Scientist: The target is an ArnR1-like winged helix-turn-helix domain-containing protein from a Candidatus Bathyarchaeota archaeon: MVPKKMKRRSKLEIYLDILEAVSKTGKLTHIGNMANLSWKDAVKHLEFLKNKGFVETVKTGNGREEYKLTQKGYEALETLQKITDALAPKLTY

The starting binder is a nanobody, numbered sequentially along its chain: QVQLQESGGGLVQAGGSLRLSCAVSGITVSEAFMYWYRQAPGKQRELVAIIAPGGNTYYADSAKGRFTISRDNTKNTVYLQMDNLKPEDTAVYYCNAYKDKRSYWGQGTQVTVSS

Here is the predicted structure of the unmutated complex.
């Protein structure tokens, strides 16, 4: 009996994908697209990350809200990126 | 084939300035997360600064207000401007690129700040 969870991204992989997406775009639909998430899942995870202090919302021109990484968010991003690279069986130098 | 080459290190007196460069080939710096790290003798390597693909920057507390990371996309080069240098900034400084779940490292450049 093989667990089916091996076919899905772990929560940490999803958060890394979201943090990378937020660093590229503040727009919810683009974040969801880049991280391969439905709108509902993107909102859920972004709110979790916001509550933990990793992301924040900011007002752009014309009052639209966009997501942005906080200082803590960049630290989490760097940590997750380096762990991911360190555990990969690929070319890590 | 990705290569990073740091330059601009050297000996400088406390209070002085240096600009480090990281020339990159094999990836586009504006599409990668670009980092500066440093490692002093007997210490763990520490993060200094990040410039993200979107241009947003991050600085460690030890670097805030004194160091500036930037990039020149036409030269595919990343910089670390270091002002008001202190002896505790003495370290080997490493450039790092992260793209597509892979990291690439330069060989480092020595910065020595004399009192």
């Amino acid at each position: 009996m093989v667990p089916k969870k091996m076919k899905r991204r772990s929560k940490l992989e999803i958060y890394l994908d979201i943090l990378e997406a937020v660093s590229k775009t503040g727009k919810l639909t683009h974040i969801g697209n880049m991280a391969n998430l439905s709108w509902k899942d993107a909102v859920k995870h972004l709110e979790f990350l916001k509550n933990k202090g990793f992301v924040e919302t900011v007002k752009t021109g014309n009052g639209r809200e966009e997501y942005k990484l906080t200082q803590k968010g960049y630290e989490a991003l760097e940590t997750l990126q380096k762990i991911t690279d360190a555990l990969a069986p690929k070319l890590t130098y | 084939q990705v290569q990073l080459q740091e330059s601009g290190g050297g000996l400088v007196q406390a209070g002085g300035s240096l600009r480090l460069s990281c020339a990159v080939s094999g990836i586009t710096v504006s599409e990668a997360f670009m980092y500066w790290y440093r490692q002093a003798p007997g210490k763990q390597r520490e993060l200094v600064a990040i410039i993200a693909p979107g241009g947003n920057t991050y600085y460690a507390d030890s670097a805030k207000g004194r160091f500036t990371i930037s990039r020149d996309n036409t030269k595919n080069t990343v910089y670390l401007q270091m002002d008001n240098l202190k002896p505790e900034d003495t370290a080997v400084y490493y450039c790092n690129a992260y793209k597509d779940k892979r990291s690439y490292w330069g060989q480092g450049t020595q910065v020595t700040v004399s009192s």

Where do they meet?

Colleague: On a helical surface of the target, which includes D17, E20, S23 and K24 in one stretch and Q71, Y74, E75, L77, E78, Q81, K82 and D85 in another. The nanobody uses all three CDR loops and some framework. Every structure and outcome here is computed, not measured in an assay.

Scientist: The binder's R102, in CDR3, only grazes target D85 and K90. Is binding lost with R102S?

Colleague: Yes, predicted binding declines sharply. Serine still grazes D85, but binder Y98 loses its hydrogen bond to target E20, and binder S103 lets go of D85. The effect may be indirect, through the loop's shape.

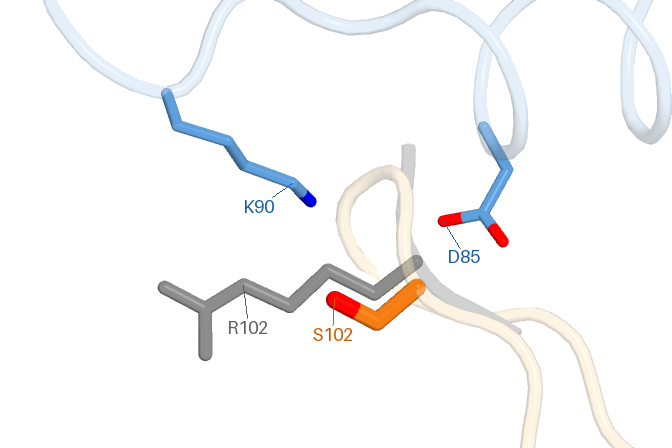
R102S beside target D85 and K90, with the old side chain gray, the new one orange and target residues blue. Only one of the repeated predictions is pictured each time, with dashes for its possible hydrogen bonds; only those that persist from model to model count as bonds in the text.

Scientist: In CDR1, F33 rests on target E20, S23, L77 and Q81. In CDR3, Y98 hydrogen-bonds to E20 and lies against Q81. Would swapping in F33L and Y98R be an upgrade?

Colleague: Yes, a predicted upgrade, and this becomes the running best. Leucine keeps only L77, while arginine keeps Q81 and forms a salt bridge with target D85. Binder residues 52 to 54 settle against target S23, though contacts with target K82 go. A positive charge plausibly suits this acidic patch, and leucine may make room for CDR2, but neither mutation can take sole credit.

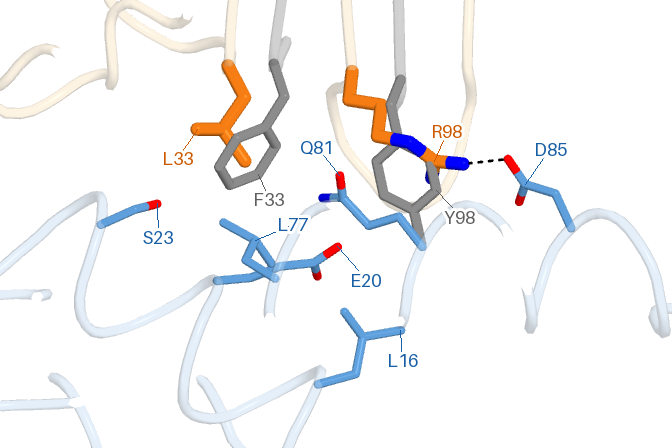
F33L and Y98R with target L16, E20, S23, L77, Q81 and D85.

Scientist: A52 in CDR2 sits against target S23 and Y74. Relative to the running best, is A52T tighter or looser?

Colleague: Looser, the predictions say. Threonine keeps both contacts and hydrogen-bonds to the S23 backbone, but binder P53 and G54 lose their hold on S23, and binder N56 leaves Y74. The larger side chain probably nudges the loop away.

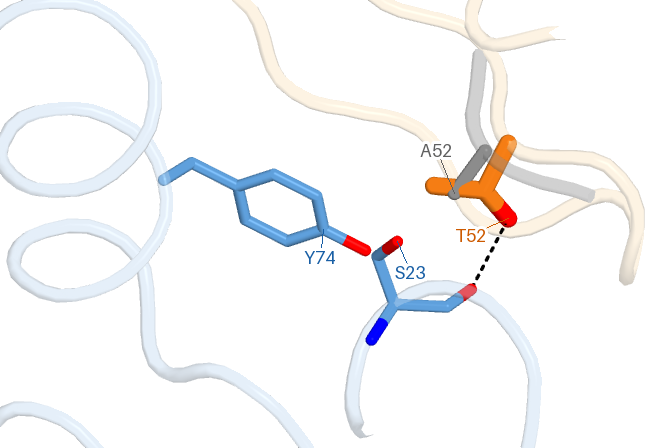
A52T with target S23 and Y74.

Scientist: L33 leans on target L77. Judge L33I: does binding drop?

Colleague: Yes, it drops steeply in the prediction. Isoleucine only brushes target S23, L77 and Q81. Binder N56 also leaves target Y74, and binder K101 loses a salt bridge to target E20. Branching nearer the backbone may fit poorly in this particular design.

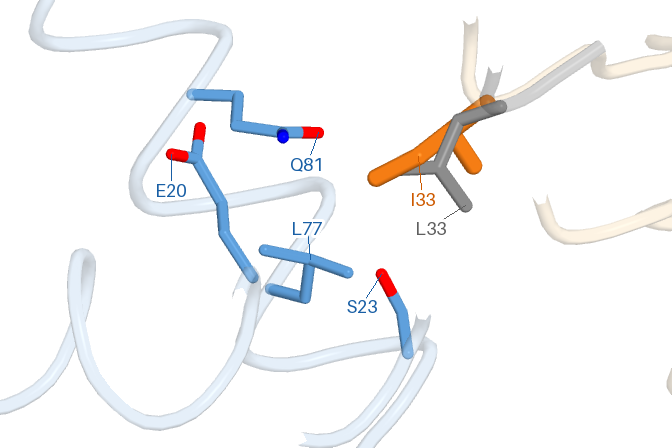
L33I with target E20, S23, L77 and Q81.

Scientist: Y58 in CDR2 lies across target Q71, Y74 and E75, hydrogen-bonding to E75. True or false: Y58I binds less tightly than the running best.

Colleague: True, it is predicted to bind far less tightly. Isoleucine reaches Q71 and Y74 but not E75. Binder N56 gains a hydrogen bond to Y74, but other contacts with target Y74, S23 and E20 go. A flat, polar ring seems to cover this surface better.

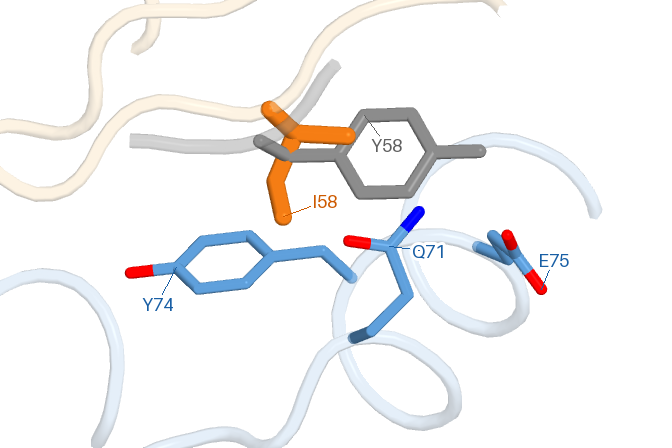
Y58I with target Q71, Y74 and E75.

Scientist: N56, also in CDR2, rests against target Y74. Should N56G go into affinity maturation?

Colleague: Yes, it seems to boost predicted binding, and it joins F33L and Y98R in the running best. Glycine hardly touches Y74, so the contacts don't explain the gain. Its backbone freedom may let the loop turn more comfortably.

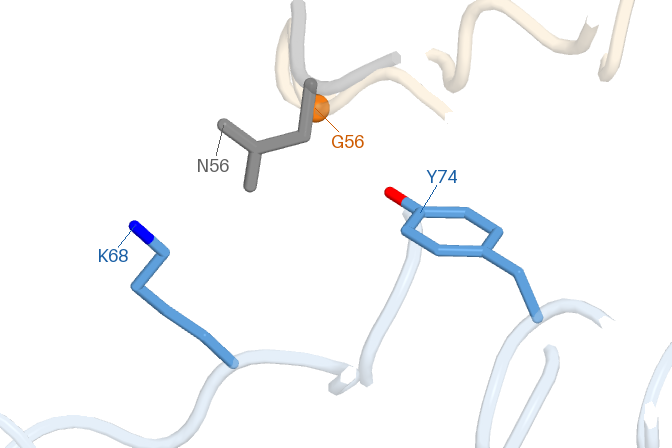
N56G with target K68 and Y74.

Scientist: In the running best, R98 bridges to target E20 and D85 and lies against Q81. Is binding lost with R98D?

Colleague: Yes, computed binding falls a long way. The nanobody shifts, aspartate pairs with target K40 instead, and hydrogen bonds to target Q71 and Q81 disappear. The acidic residues that welcomed arginine probably repel aspartate.

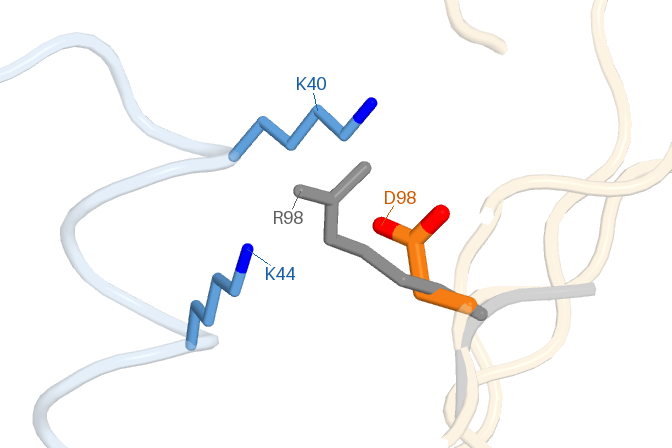
R98D with target K40 and K44, the old binder laid onto the new pose.

Scientist: Y59 in CDR2 now makes only glancing contact with target Q71. Suppose someone swapped in Y59S. Is that an upgrade?

Colleague: No, more of a wash in the predictions, so it isn't kept. Residue 59 makes a backbone hydrogen bond to Q71, which needs no particular side chain. The ring appears to contribute little.

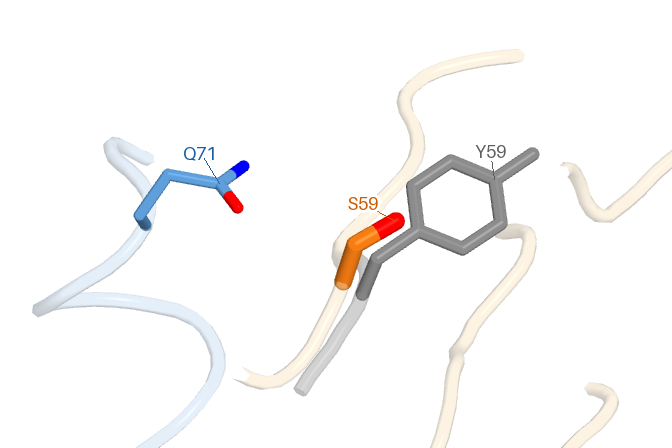
Y59S with target Q71.

Scientist: In CDR2, P53 touches target S23 and K24, and the T57 backbone hydrogen-bonds to target Q71. With P53Y and T57Y, is the binder tighter or looser?

Colleague: It is modelled as looser. Position 57 keeps its backbone bond, but Y53 touches only K24, and binder L33 comes off target L77. Losing proline's compact fit could be responsible, though the pair doesn't separate the effects.

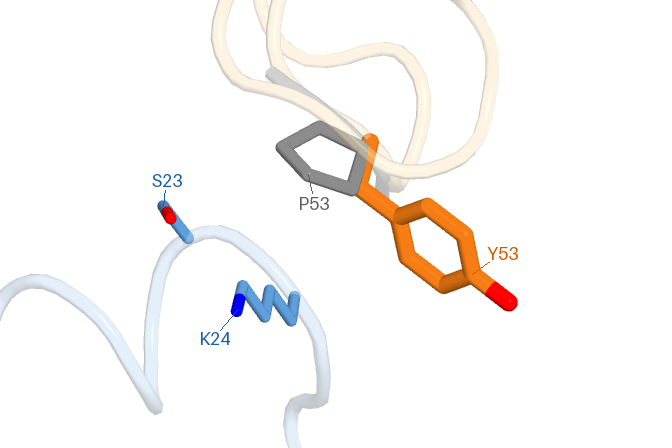
P53Y with target S23 and K24.

Scientist: With G56 in place, L33 still leans on target L77. Judge L33I in this setting: does binding drop?

Colleague: No, predicted binding holds steady, and leucine stays. Isoleucine again only brushes target S23, L77 and Q81, but other contacts survive. Perhaps glycine lets CDR2 absorb the change. The same mutation can fare very differently in another background.

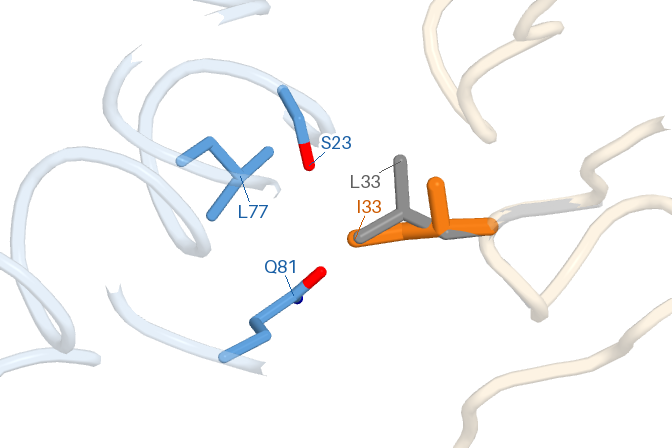
L33I with target S23, L77 and Q81.

Scientist: R98 pairs with target E20 and D85, and K101, also in CDR3, with target D17 and E20. True or false: R98Y with K101S binds less tightly.

Colleague: True, much less tightly by prediction. Tyrosine hydrogen-bonds to E20 and touches target Q81, but serine finds no lasting partner. The pose moves, and binder Y37 stops packing against target E78. Removing both positive charges likely unmoors CDR3, though their shares are unclear.

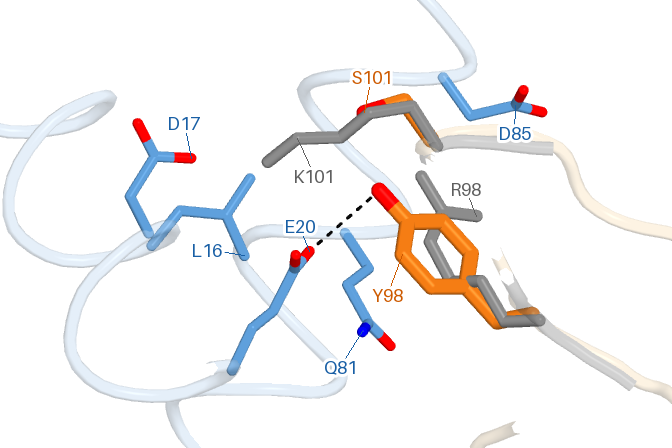
R98Y and K101S with target L16, D17, E20, Q81 and D85.

Scientist: L33 contacts target L77, and Y58 covers target Q71, Y74 and E75. Should L33F with Y58K go into affinity maturation?

Colleague: No, the pair seems to undermine predicted binding badly. Phenylalanine reaches target E20, S23 and L77, and lysine keeps tyrosine's neighbors while forming a salt bridge with E75. But packing rearranges, with binder I50 leaving Y74 and binder A52 leaving S23. Either mutation could be responsible, and a new salt bridge guarantees nothing.

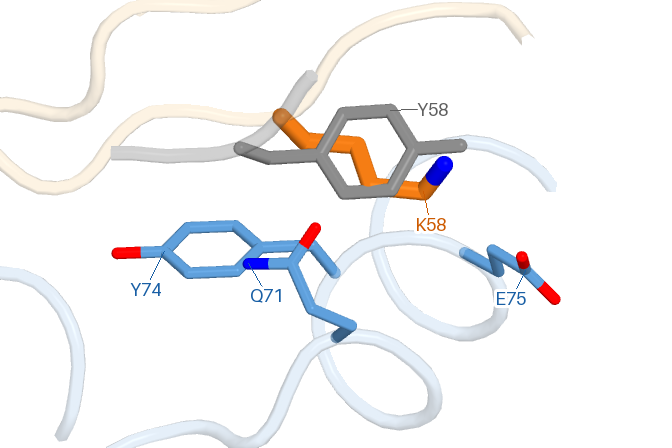
Y58K with target Q71, Y74 and E75.

Scientist: Y58 has its hydrogen bond to target E75, while R102 has no stable partner on the target. Is binding lost with Y58R and R102L?

Colleague: Yes, it is predicted to decline greatly. Arginine lies over target Q71, Y74 and E75 without that bond, and leucine finds no partner either. Binder R98 loses its bridge to target E20, and binder Y37 its packing on target E78. The missing ring is a suspect, but R102L may contribute.

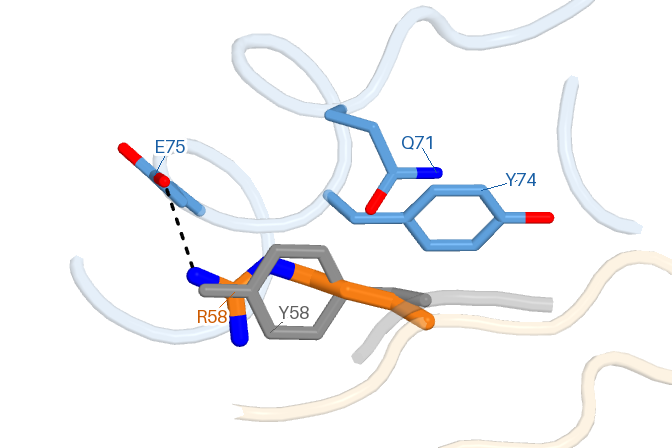
Y58R with target Q71, Y74 and E75.

Scientist: Y35 in CDR1 rests on target E78 and hydrogen-bonds to target Q81, while G56 skims target Y74. Would Y35E with G56V be an upgrade?

Colleague: No, a large predicted downgrade, with no reliable pose from which to read contacts. Glutamate might be repelled by E78, and valine might strain the CDR2 turn, but both are guesses.

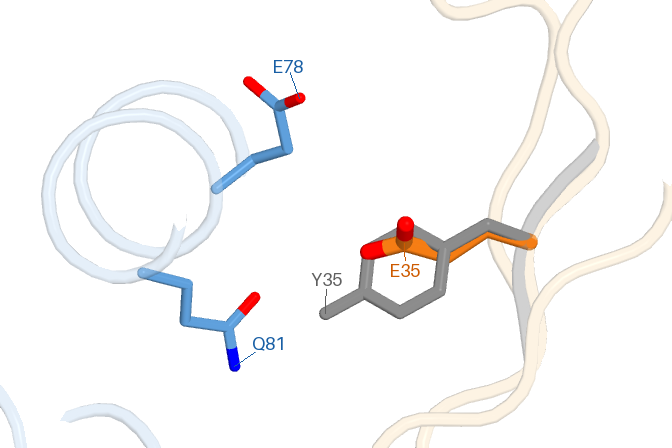
Y35E with target E78 and Q81, the variant laid onto the earlier design's pose.

Scientist: Back to Y59 and its glancing contact with target Q71. Is Y59D tighter or looser than the running best?

Colleague: Neither; predicted affinity about matches, so tyrosine stays. Aspartate makes the backbone bond to Q71, as serine did, and binder G56 gains a backbone bond to target Y74. This side chain seems to matter little, even when negatively charged.

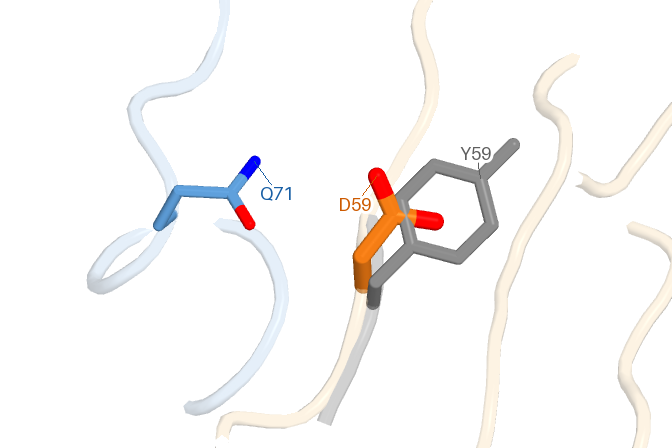
Y59D with target Q71.

Scientist: R98 holds target E20 and D85, and R102 has no regular contact. Judge R98D with R102K: does binding drop?

Colleague: Yes, it drops heavily in the prediction, and no trustworthy pose emerges. R98D alone was already very costly, so charge repulsion probably suffices to explain it. We learn little about R102K.

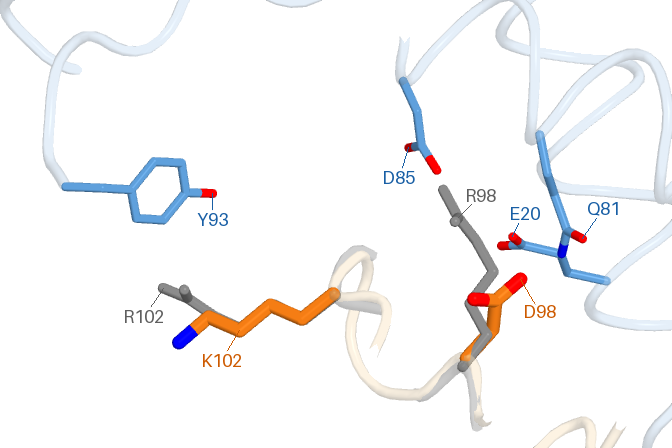
R98D and R102K with target E20, Q81, D85 and Y93, the variant laid onto the earlier design's pose.

Scientist: Take the unpartnered R102 by itself. True or false: R102E binds less tightly.

Colleague: False; predicted binding is roughly equal, and the running best stands. Glutamate merely grazes target T92. Charge apparently matters little here, away from the salt bridges. Serine was costly in the starting design, though, and the contacts don't settle why the two differ.

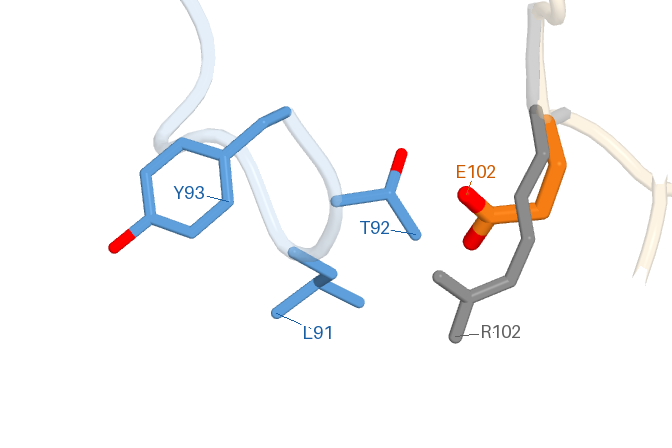
R102E with target L91, T92 and Y93.

Scientist: P53 nestles against target S23 and K24. Should P53L go into affinity maturation?

Colleague: No, it seems to weaken predicted binding. Leucine keeps K24 but loses S23, as tyrosine did. With this mutation tested alone, the case is stronger that proline's compact, rigid ring holds the loop against the helix.

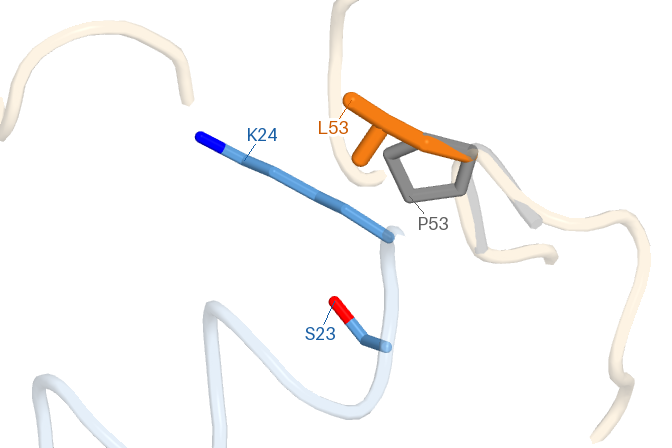
P53L with target S23 and K24.

Scientist: G54 in CDR2 shares a backbone-to-backbone hydrogen bond with target S23, and Y58 spans target Q71, Y74 and E75. Is binding lost with G54S and Y58H?

Colleague: No, it's preserved in the prediction, though the pair isn't kept. Serine retains the backbone bond and adds a side-chain bond to the S23 backbone. Histidine covers the same surface as tyrosine, hydrogen-bonding to Q71 instead of E75. Another polar ring may therefore serve, unless serine is masking a cost.

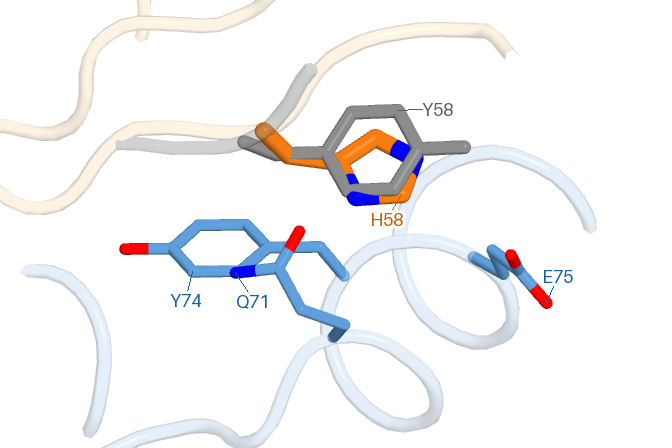
Y58H with target Q71, Y74 and E75.

Scientist: Which design is best overall?

Colleague: The one carrying F33L, N56G and Y98R. It is predicted to bind far better than the start, with a confidently modelled interface. Its sequence is: QVQLQESGGGLVQAGGSLRLSCAVSGITVSEALMYWYRQAPGKQRELVAIIAPGGGTYYADSAKGRFTISRDNTKNTVYLQMDNLKPEDTAVYYCNARKDKRSYWGQGTQVTVSS

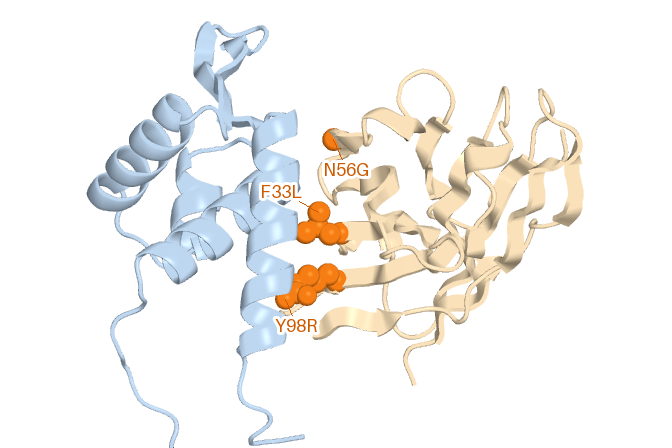
The final complex, with the target pale blue, the binder pale orange and side chains that differ from the start as orange spheres.

Scientist: So what does this target want from a binder?

Colleague: The predictions favor positive side chains facing its acidic patch: binder R98 between target E20 and D85, and binder K101 beside target D17 and E20. They favor a compact CDR2, with A52, P53 and the G54 backbone against target S23, and glycine at 56. Binder position 58 appears to need a polar ring over target Q71, Y74 and E75, and leucine at 33 suits target L77, with isoleucine tolerated once G56 is present.

In the model, binder Y35, Y37 and L47 surround target E78, I50 rests on target Y74, and the T57 backbone holds target Q71, though none is tested alone. Position 59 looks permissive, while 102 gives mixed results. The predictions argue against an acid at 98, stripping the positive charges from 98 and 101, larger side chains at 52 or 53, and giving up the ring at 58.